The target is a putative Se/S carrier protein-like domain-containing protein from Eubacteriales, possibly just one domain of it: MPYQETFDILSFRSRQHALHFAQILQDQGIPTQVMSTPKEVAVGCGLSLRFSPYMTGRILPLCRQYNTPVIGCYHVARMGANTIITRIPL

The starting binder is a 124-residue nanobody: QVQLVESGGGLVQAGGSLRLSCAASGFTVIDYNMAWFRRAPGKEREFVAAIKGRKNTLFYTDSVKGRFTISRDHAKNTVSLQMNSLRPEDTAVYYCAAGNGESFHFDEEAYDYWGQGTRVTVSA

In silico complex, binder last:
Amino acid sequence: MPYQETFDILSFRSRQHALHFAQILQDQGIPTQVMSTPKEVAVGCGLSLRFSPYMTGRILPLCRQYNTPVIGCYHVARMGANTIITRIPL
Amino acid sequence: QVQLVESGGGLVQAGGSLRLSCAASGFTVIDYNMAWFRRAPGKEREFVAAIKGRKNTLFYTDSVKGRFTISRDHAKNTVSLQMNSLRPEDTAVYYCAAGNGESFHFDEEAYDYWGQGTRVTVSA
């Protein structure tokens, strides 16, 4: 079967906001990875948090609770040569 | 001179399907970022779907994921939007758009060329 990879990202304009929110998620026991924001979703320097789609329902309410400035939230699915990116409402 | 002409709009009952087509001239669609936007009555134009690059990176708004499919045909120089499981809230004028930059693909500012629109009406 073709390789299938899915994950969600939360993208930030500020490195400080990304790292602060990463710490909030770590304190809640929610696994995330810090990564550079993919060019497909934003131009320029920025950080994103990558996480399992199963965690998005826990992560977005925390983002709203802390009023964290974000660029957006995206679902990324890769299947063979295709990449599908869906904007998730905040 | 660049031109985009949409077609395929019409009246359809909820649950039905339509296929929109956008014929491009003055450029080759596989060399451009191609998108569909829509404007519902009384609302601002919103992003629907886009396709970027020769790797077929596809973008969708959440409300159409799994129901709409964007595609392009190099031989016909067209981009299409297959719309399945249509709902009354999909009623809008649908616009084809094209851009060749690296800008953010969900925003109107990423696209330099626009068609005149084709109307889709989904009845309950």

The site combines a target strand with a neighbouring patch of side chains. Binder Leu58 in CDR2 and framework Tyr60 form backbone hydrogen bonds along target Thr83, Ile85 and Arg87. From CDR3, Phe104 rests against target Val41, Ala42 and Tyr74, Phe106 meets target Tyr74 and Arg87, and Asp107 forms a salt bridge with that arginine. Numbering is sequential along each chain and follows no antibody scheme.

All structures and binding outcomes here are computed, not measured. Each design puts its substitutions into the current lead, initially the starting nanobody.

If p.Ser103Ile were made, binding would probably be about the same, as modelled. Ser103 in CDR3 only grazes target Val43, while isoleucine settles against target Ala42. Binder Phe104 trades target Val41 and Ala42 for Val43, and binder Asn56 picks up target Asn82, so contacts shift without a clear net gain. The lead is unchanged.

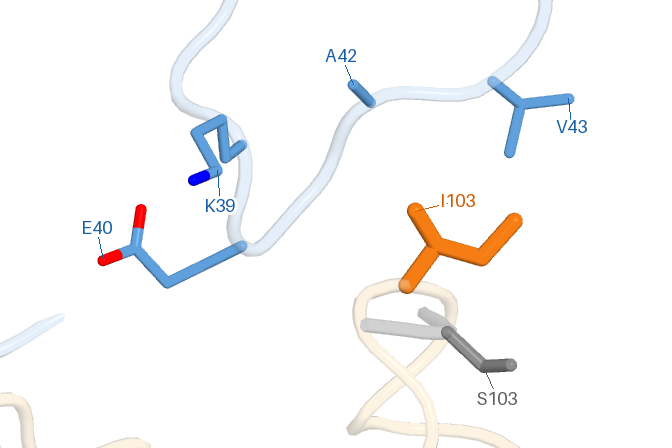
The p.Ser103Ile substitution, with the old side chain in gray, the new one in orange, and target Lys39, Glu40, Ala42 and Val43 in blue. Dashes in these pictures mark polar contacts in a single prediction; the discussion ignores those that don't recur across predictions.

Variant p.Ser103His is predicted to preserve affinity. The histidine ring makes fuller contact with target Val43 than serine does, but extra contact here again seems to count for little. Ser103 stays.

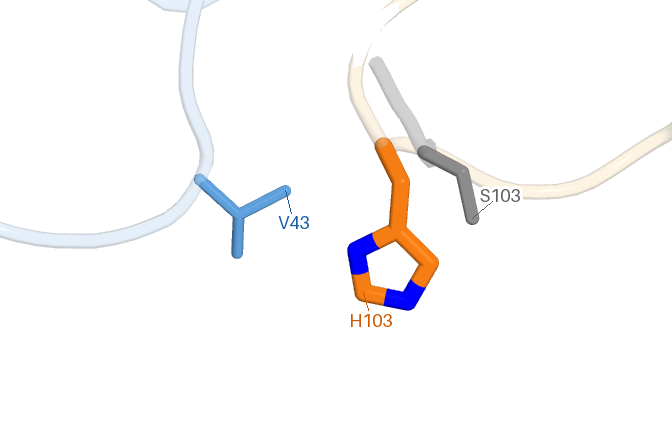
The p.Ser103His substitution beside target Val43.

The p.Phe106Glu variant is expected to associate far less readily than the current lead. Phenylalanine lies against target Tyr74 and Arg87, whereas the glutamate variant cannot be placed reliably. An acid near arginine may look attractive, but it probably cannot replace the broad packing surface of the ring.

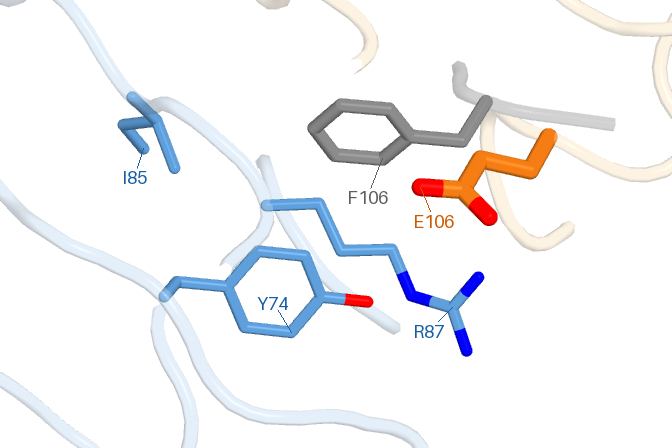
The p.Phe106Glu substitution with target Tyr74, Ile85 and Arg87.

With p.Phe104Leu, predicted binding is essentially untouched. The ring's contacts with target Val41, Ala42 and Tyr74 give way to a leucine that merely brushes Lys39, Glu40 and Val41. This suggests that phenylalanine contributes little here beyond what a smaller hydrophobe can offer. With nothing gained, the lead keeps Phe104.

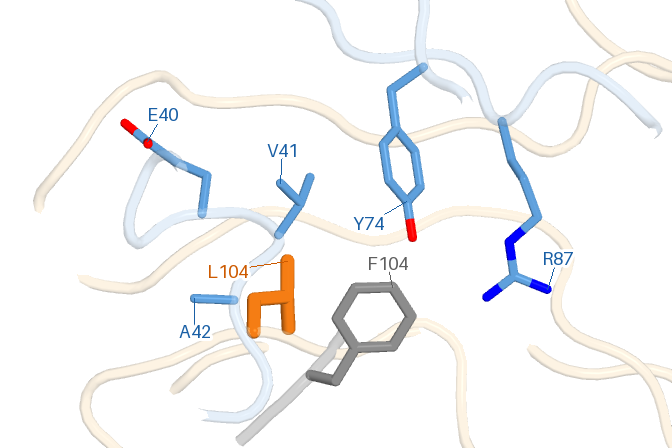
The p.Phe104Leu substitution with target Glu40, Val41, Ala42, Tyr74 and Arg87.

Variant p.Thr57Pro + p.Phe106Tyr is predicted to lower affinity sharply. Thr57 in CDR2 normally touches target Glu40, Thr83 and Ile85, and the variant has no dependable bound arrangement. Proline could distort the backbone beside the paired strand, or the added hydroxyl at 106 could fit poorly near target Tyr74 and Arg87. This design cannot separate the two.

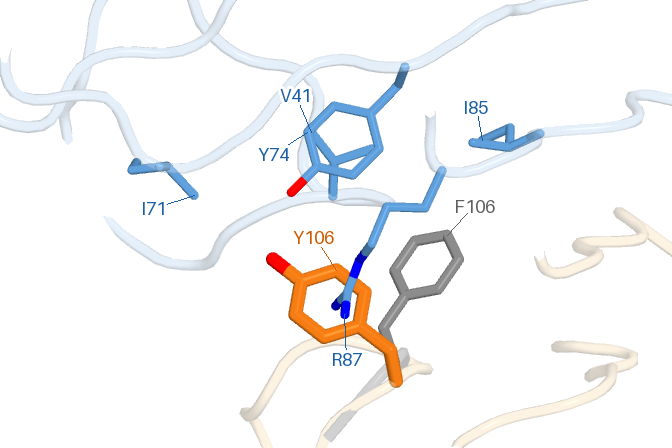
The p.Phe106Tyr substitution laid onto the earlier design's pose, with target Val41, Ile71, Tyr74, Ile85 and Arg87.

The p.Phe104Asp + p.Phe106Glu variant is expected to associate less readily than the lead. Both rings that flank target Tyr74 become acids, and the binder's placement becomes uncertain. Carboxylates are costly to strip of water, which likely makes them poor partners for the largely nonpolar surface around target Val41 and Tyr74.

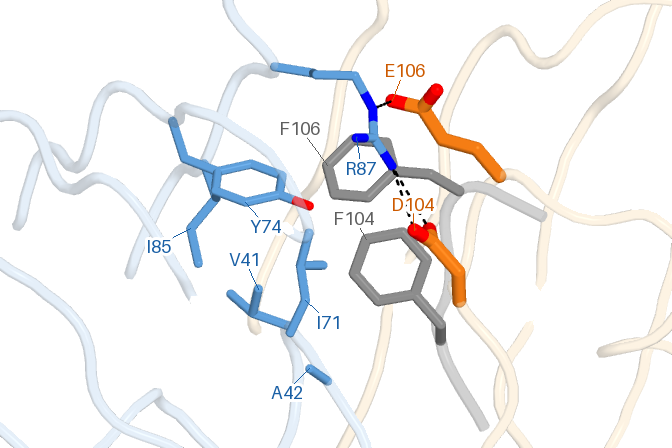
The p.Phe104Asp + p.Phe106Glu substitutions with target Val41, Ala42, Ile71, Tyr74, Ile85 and Arg87.

If p.Leu58Ser + p.Phe59Leu were made, binding would be expected to stay about level. Serine loses leucine's contact with target Ile84 but keeps the hydrogen bonds to Thr83 and Ile85, since these come from the backbone. Leu59 covers target Glu40 and Ile85 as Phe59 does. Small shifts elsewhere, including binder Asn56 meeting target Asn82 and binder Phe106 meeting target Val41, may offset the loss. Neither substitution is kept.

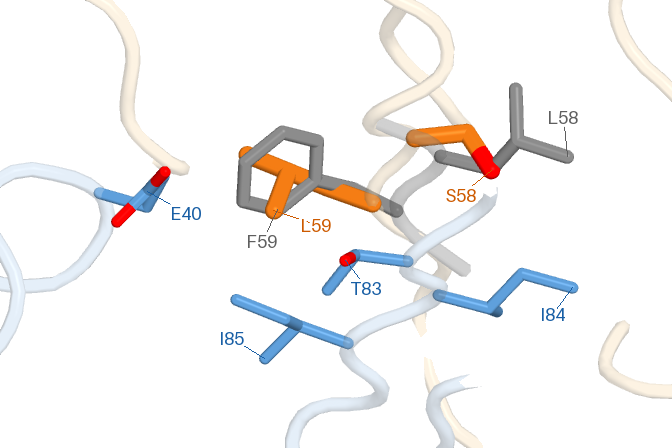
The p.Leu58Ser + p.Phe59Leu substitutions with target Glu40, Thr83, Ile84 and Ile85.

Variant p.Leu58Met is predicted to enhance affinity and becomes the current lead. Methionine keeps the same backbone bonds and the contact with target Ile84, while binder Asn56 now rests on target Asn82. A longer, flexible side chain may fit the strand better. The contacts alone do not explain the gain, because the Asn56 contact also appears in designs that show no improvement.

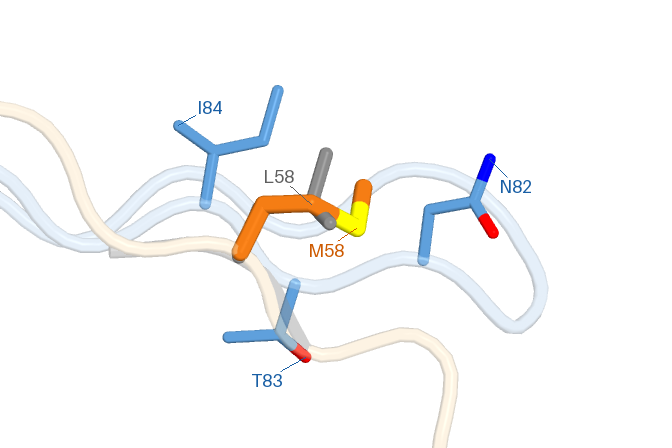
The p.Leu58Met substitution with target Asn82, Thr83 and Ile84.

The p.Asp31Asn + p.Met58Leu variant is modelled as associating less readily than the new lead. Position 31 in CDR1 has no consistent contact with the target as either residue, and leucine has the same partners as methionine. Undoing the previous gain is the simplest explanation, although an effect of removing the charge at 31 cannot be excluded.

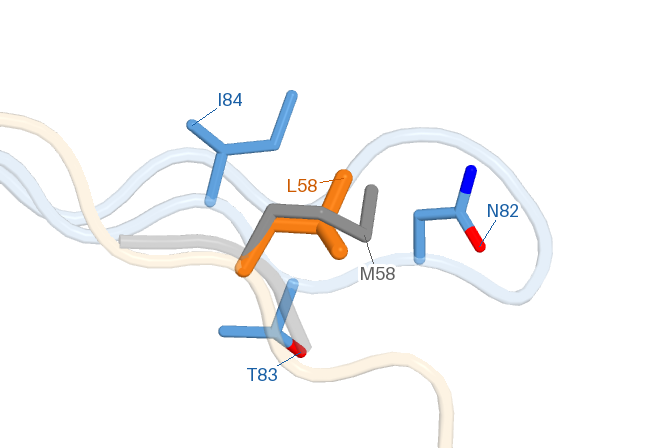
The p.Met58Leu substitution with target Asn82, Thr83 and Ile84.

With p.Met58Trp + p.Phe104Tyr, predicted binding improves, and both substitutions enter the lead. Tryptophan retains the backbone pairing and spans target Asn82 as well as Ile84, two side chains on the same face of the strand. Tyr104 keeps the contacts that Phe104 has in the preceding lead, with target Val41, Val43 and Tyr74, and adds a hydrogen bond to Tyr74. Binder Thr57 loses touch with target Glu40. Either substitution could help, and this design does not apportion the credit.

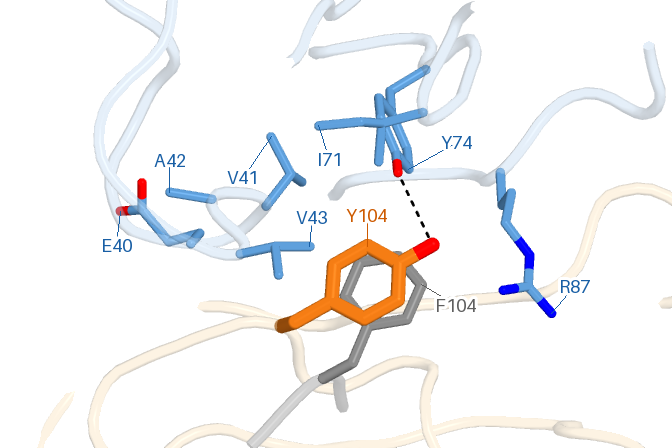
The p.Phe104Tyr substitution among target residues including Val41, Val43 and Tyr74.

Variant p.Phe59Arg is predicted to be strongly affinity-lowering. Phe59 lies across target Glu40 and Ile85, and with arginine no convincing complex emerges. Although arginine could in principle pair with the glutamate, covering Ile85 with something nonpolar seems to matter more. That also fits the earlier tolerance of leucine here.

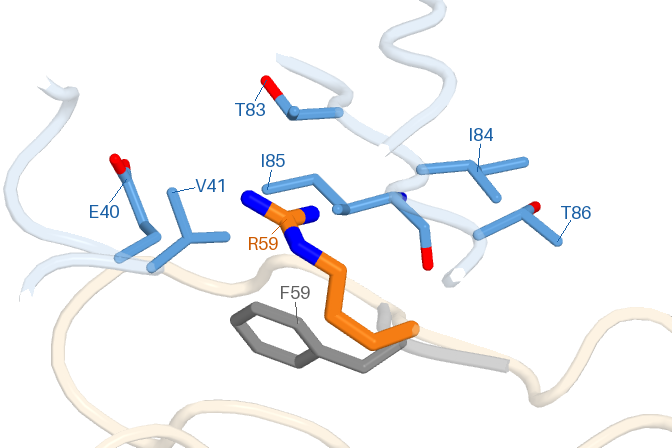
The p.Phe59Arg substitution laid onto the earlier design's pose, with target Glu40, Val41 and Thr83 through Thr86.

The p.Thr57Pro + p.Tyr104Phe variant is expected to associate far less readily than the lead. It replaces the threonine resting on target Thr83 and removes the hydroxyl available to bond with target Tyr74, and the binding mode is left unresolved. Phe104 is compatible with earlier leads, while both designs containing Pro57 fare very badly. Suspicion therefore falls on proline, though it is not tested alone.

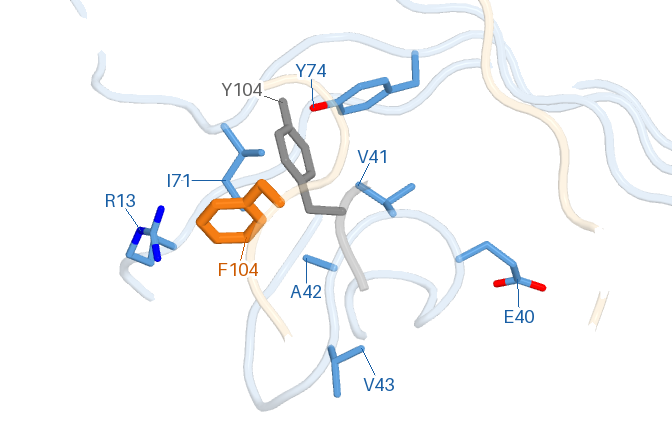
The p.Tyr104Phe substitution among target residues including Val41, Val43, Ile71 and Tyr74.

If p.Trp58Asn + p.Glu102Trp were made, modelled binding would be severely compromised. The indole covering target Asn82 and Ile84 becomes a small polar group, and a bulky ring replaces Glu102, a CDR3 residue with no stable target contact. The variant cannot be positioned with confidence. Lost packing at 58 is a plausible cause, but Trp102 might also disturb its loop.

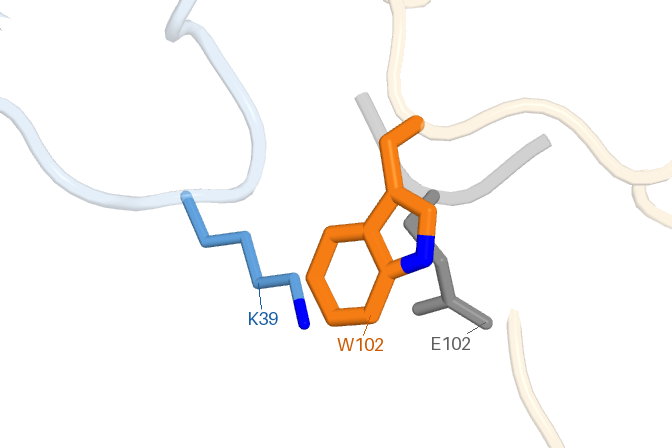
The p.Glu102Trp substitution laid onto the earlier design's pose, near target Lys39.

Variant p.Trp58Phe + p.Phe106Asp is computed to lower affinity greatly. Phe58 keeps the backbone bonds and target Asn82 but loses Ile84. Asp106 gives up the ring's packing against target Tyr74 and Ile85, forming instead a hydrogen bond to Tyr74 and a salt bridge with Arg87. Among other shifts, binder Tyr104 loses target Val43 and its own bond to Tyr74. The new polar contacts apparently fail to repay these losses, and both substitutions may share the blame.

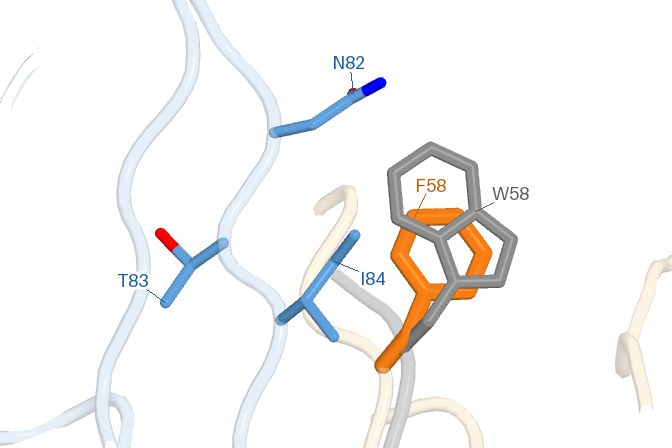
The p.Trp58Phe substitution with target Asn82, Thr83 and Ile84.

The p.Phe59Gly + p.Tyr104Glu variant is predicted to associate less readily than the lead, and it sits differently on the target. Gly59 only skims target Thr83 and Ile84, in place of the ring's contacts with Glu40 and Ile85. Glu104 finds no lasting partner, leaving target Val41, Val43 and Tyr74. Removing aromatic contacts from both loops probably leaves too little to hold the original orientation.

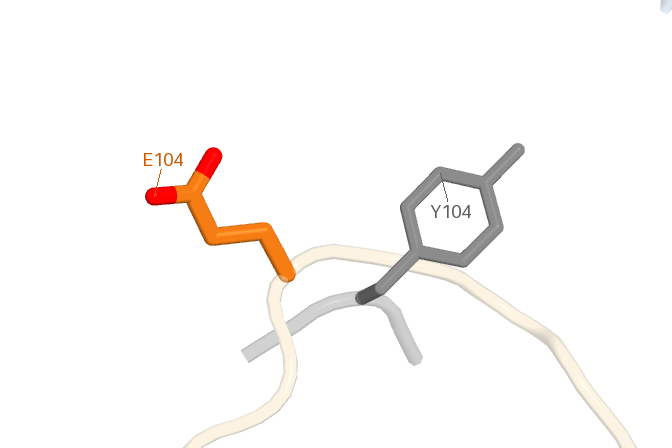
The p.Tyr104Glu substitution, with the old binder laid onto the new pose and no target residue close enough to be drawn.

With p.Trp58Leu alone, binding is expected to be much weaker. Leucine preserves the backbone bonds and the contact with target Ile84 but does not reach Asn82. Because Tyr104 remains, this isolates the value of tryptophan in the current lead, and its wider coverage of the strand is the likely reason.

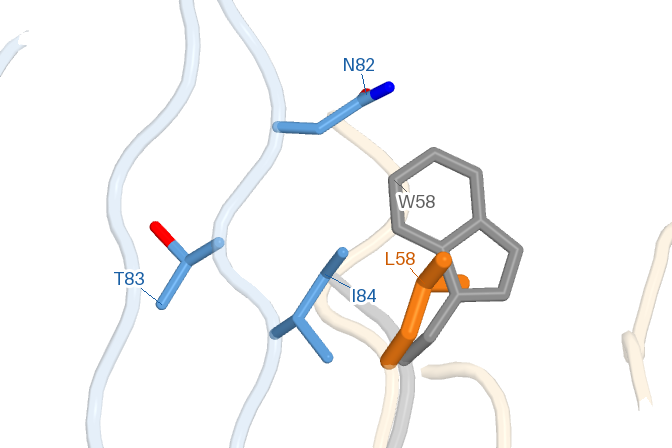
The p.Trp58Leu substitution with target Asn82, Thr83 and Ile84.

Variant p.Asn56Arg + p.His105Leu is predicted to enhance affinity, and both substitutions are carried forward. Asn56 in CDR2 already touches target Asn82 and makes a backbone hydrogen bond with Thr83. Arginine keeps both, extends to target Ala81 and adds a hydrogen bond to Asn82. His105 scarcely meets target Glu40, and Leu105 has no persistent target contact. The contacts point toward Arg56, although Leu105 could help indirectly by shaping CDR3.

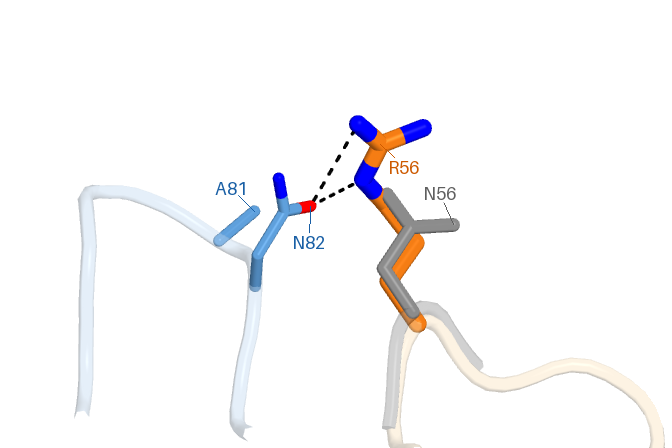
The p.Asn56Arg substitution with target Ala81 and Asn82.

The p.Arg56Ile variant is expected to associate far less readily than this lead. Isoleucine still contacts target Ala81 and Asn82 and keeps the backbone bond to Thr83, but the hydrogen bond to Asn82 disappears. That suggests the long polar side chain supplies something that packing alone cannot. Arg56 stays.

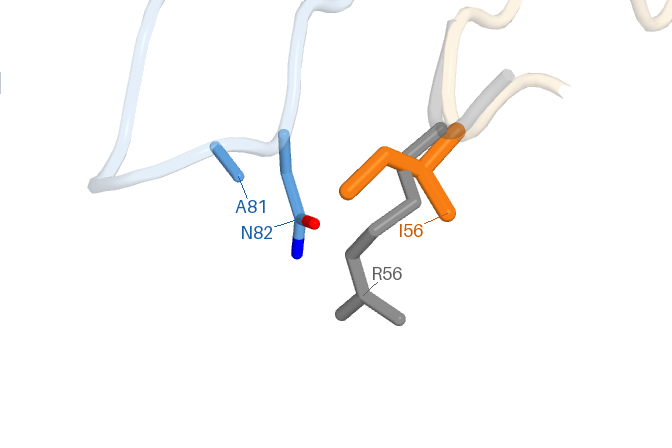
The p.Arg56Ile substitution with target Ala81 and Asn82.

The best design overall carries p.Asn56Arg + p.Leu58Trp + p.Phe104Tyr + p.His105Leu, has a confidently modelled interface, and is predicted to bind far better than the starting nanobody: QVQLVESGGGLVQAGGSLRLSCAASGFTVIDYNMAWFRRAPGKEREFVAAIKGRKRTWFYTDSVKGRFTISRDHAKNTVSLQMNSLRPEDTAVYYCAAGNGESYLFDEEAYDYWGQGTRVTVSA

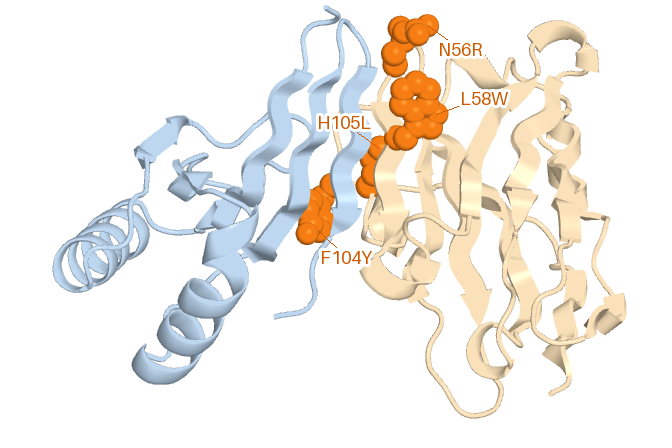
The whole final complex, with the target in pale blue, the binder in pale orange, and side chains that differ from the start as orange spheres.

For this target, the predictions favor a binder that pairs its backbone with target Thr83, Ile85 and Arg87, here through Arg56, Trp58, Tyr60 and Asp62, and then covers the side chains along that strand. Tryptophan is preferred at binder position 58, where it spans target Asn82 and Ile84, and arginine at 56, where it hydrogen bonds to Asn82. Position 59 does best with a hydrophobic side chain over target Ile85. In CDR3, the predictions favor phenylalanine at 106 against target Tyr74 and Arg87, and an uncharged, largely nonpolar residue at 104. Tyrosine there offers a hydrogen bond to target Tyr74, though its separate benefit, like that of Leu105, is not established.

The predictions argue against acids at binder positions 104 and 106, arginine at 59, shrinking Trp58, isoleucine at 56 and proline at 57, with the evidence against acids at 104 and proline at 57 coming only from paired substitutions. Added bulk at 103 brings no clear gain. Above all, a nearby target charge such as Glu40 or Arg87 appears to be a poor reason to trade a well-packed ring for the opposite charge.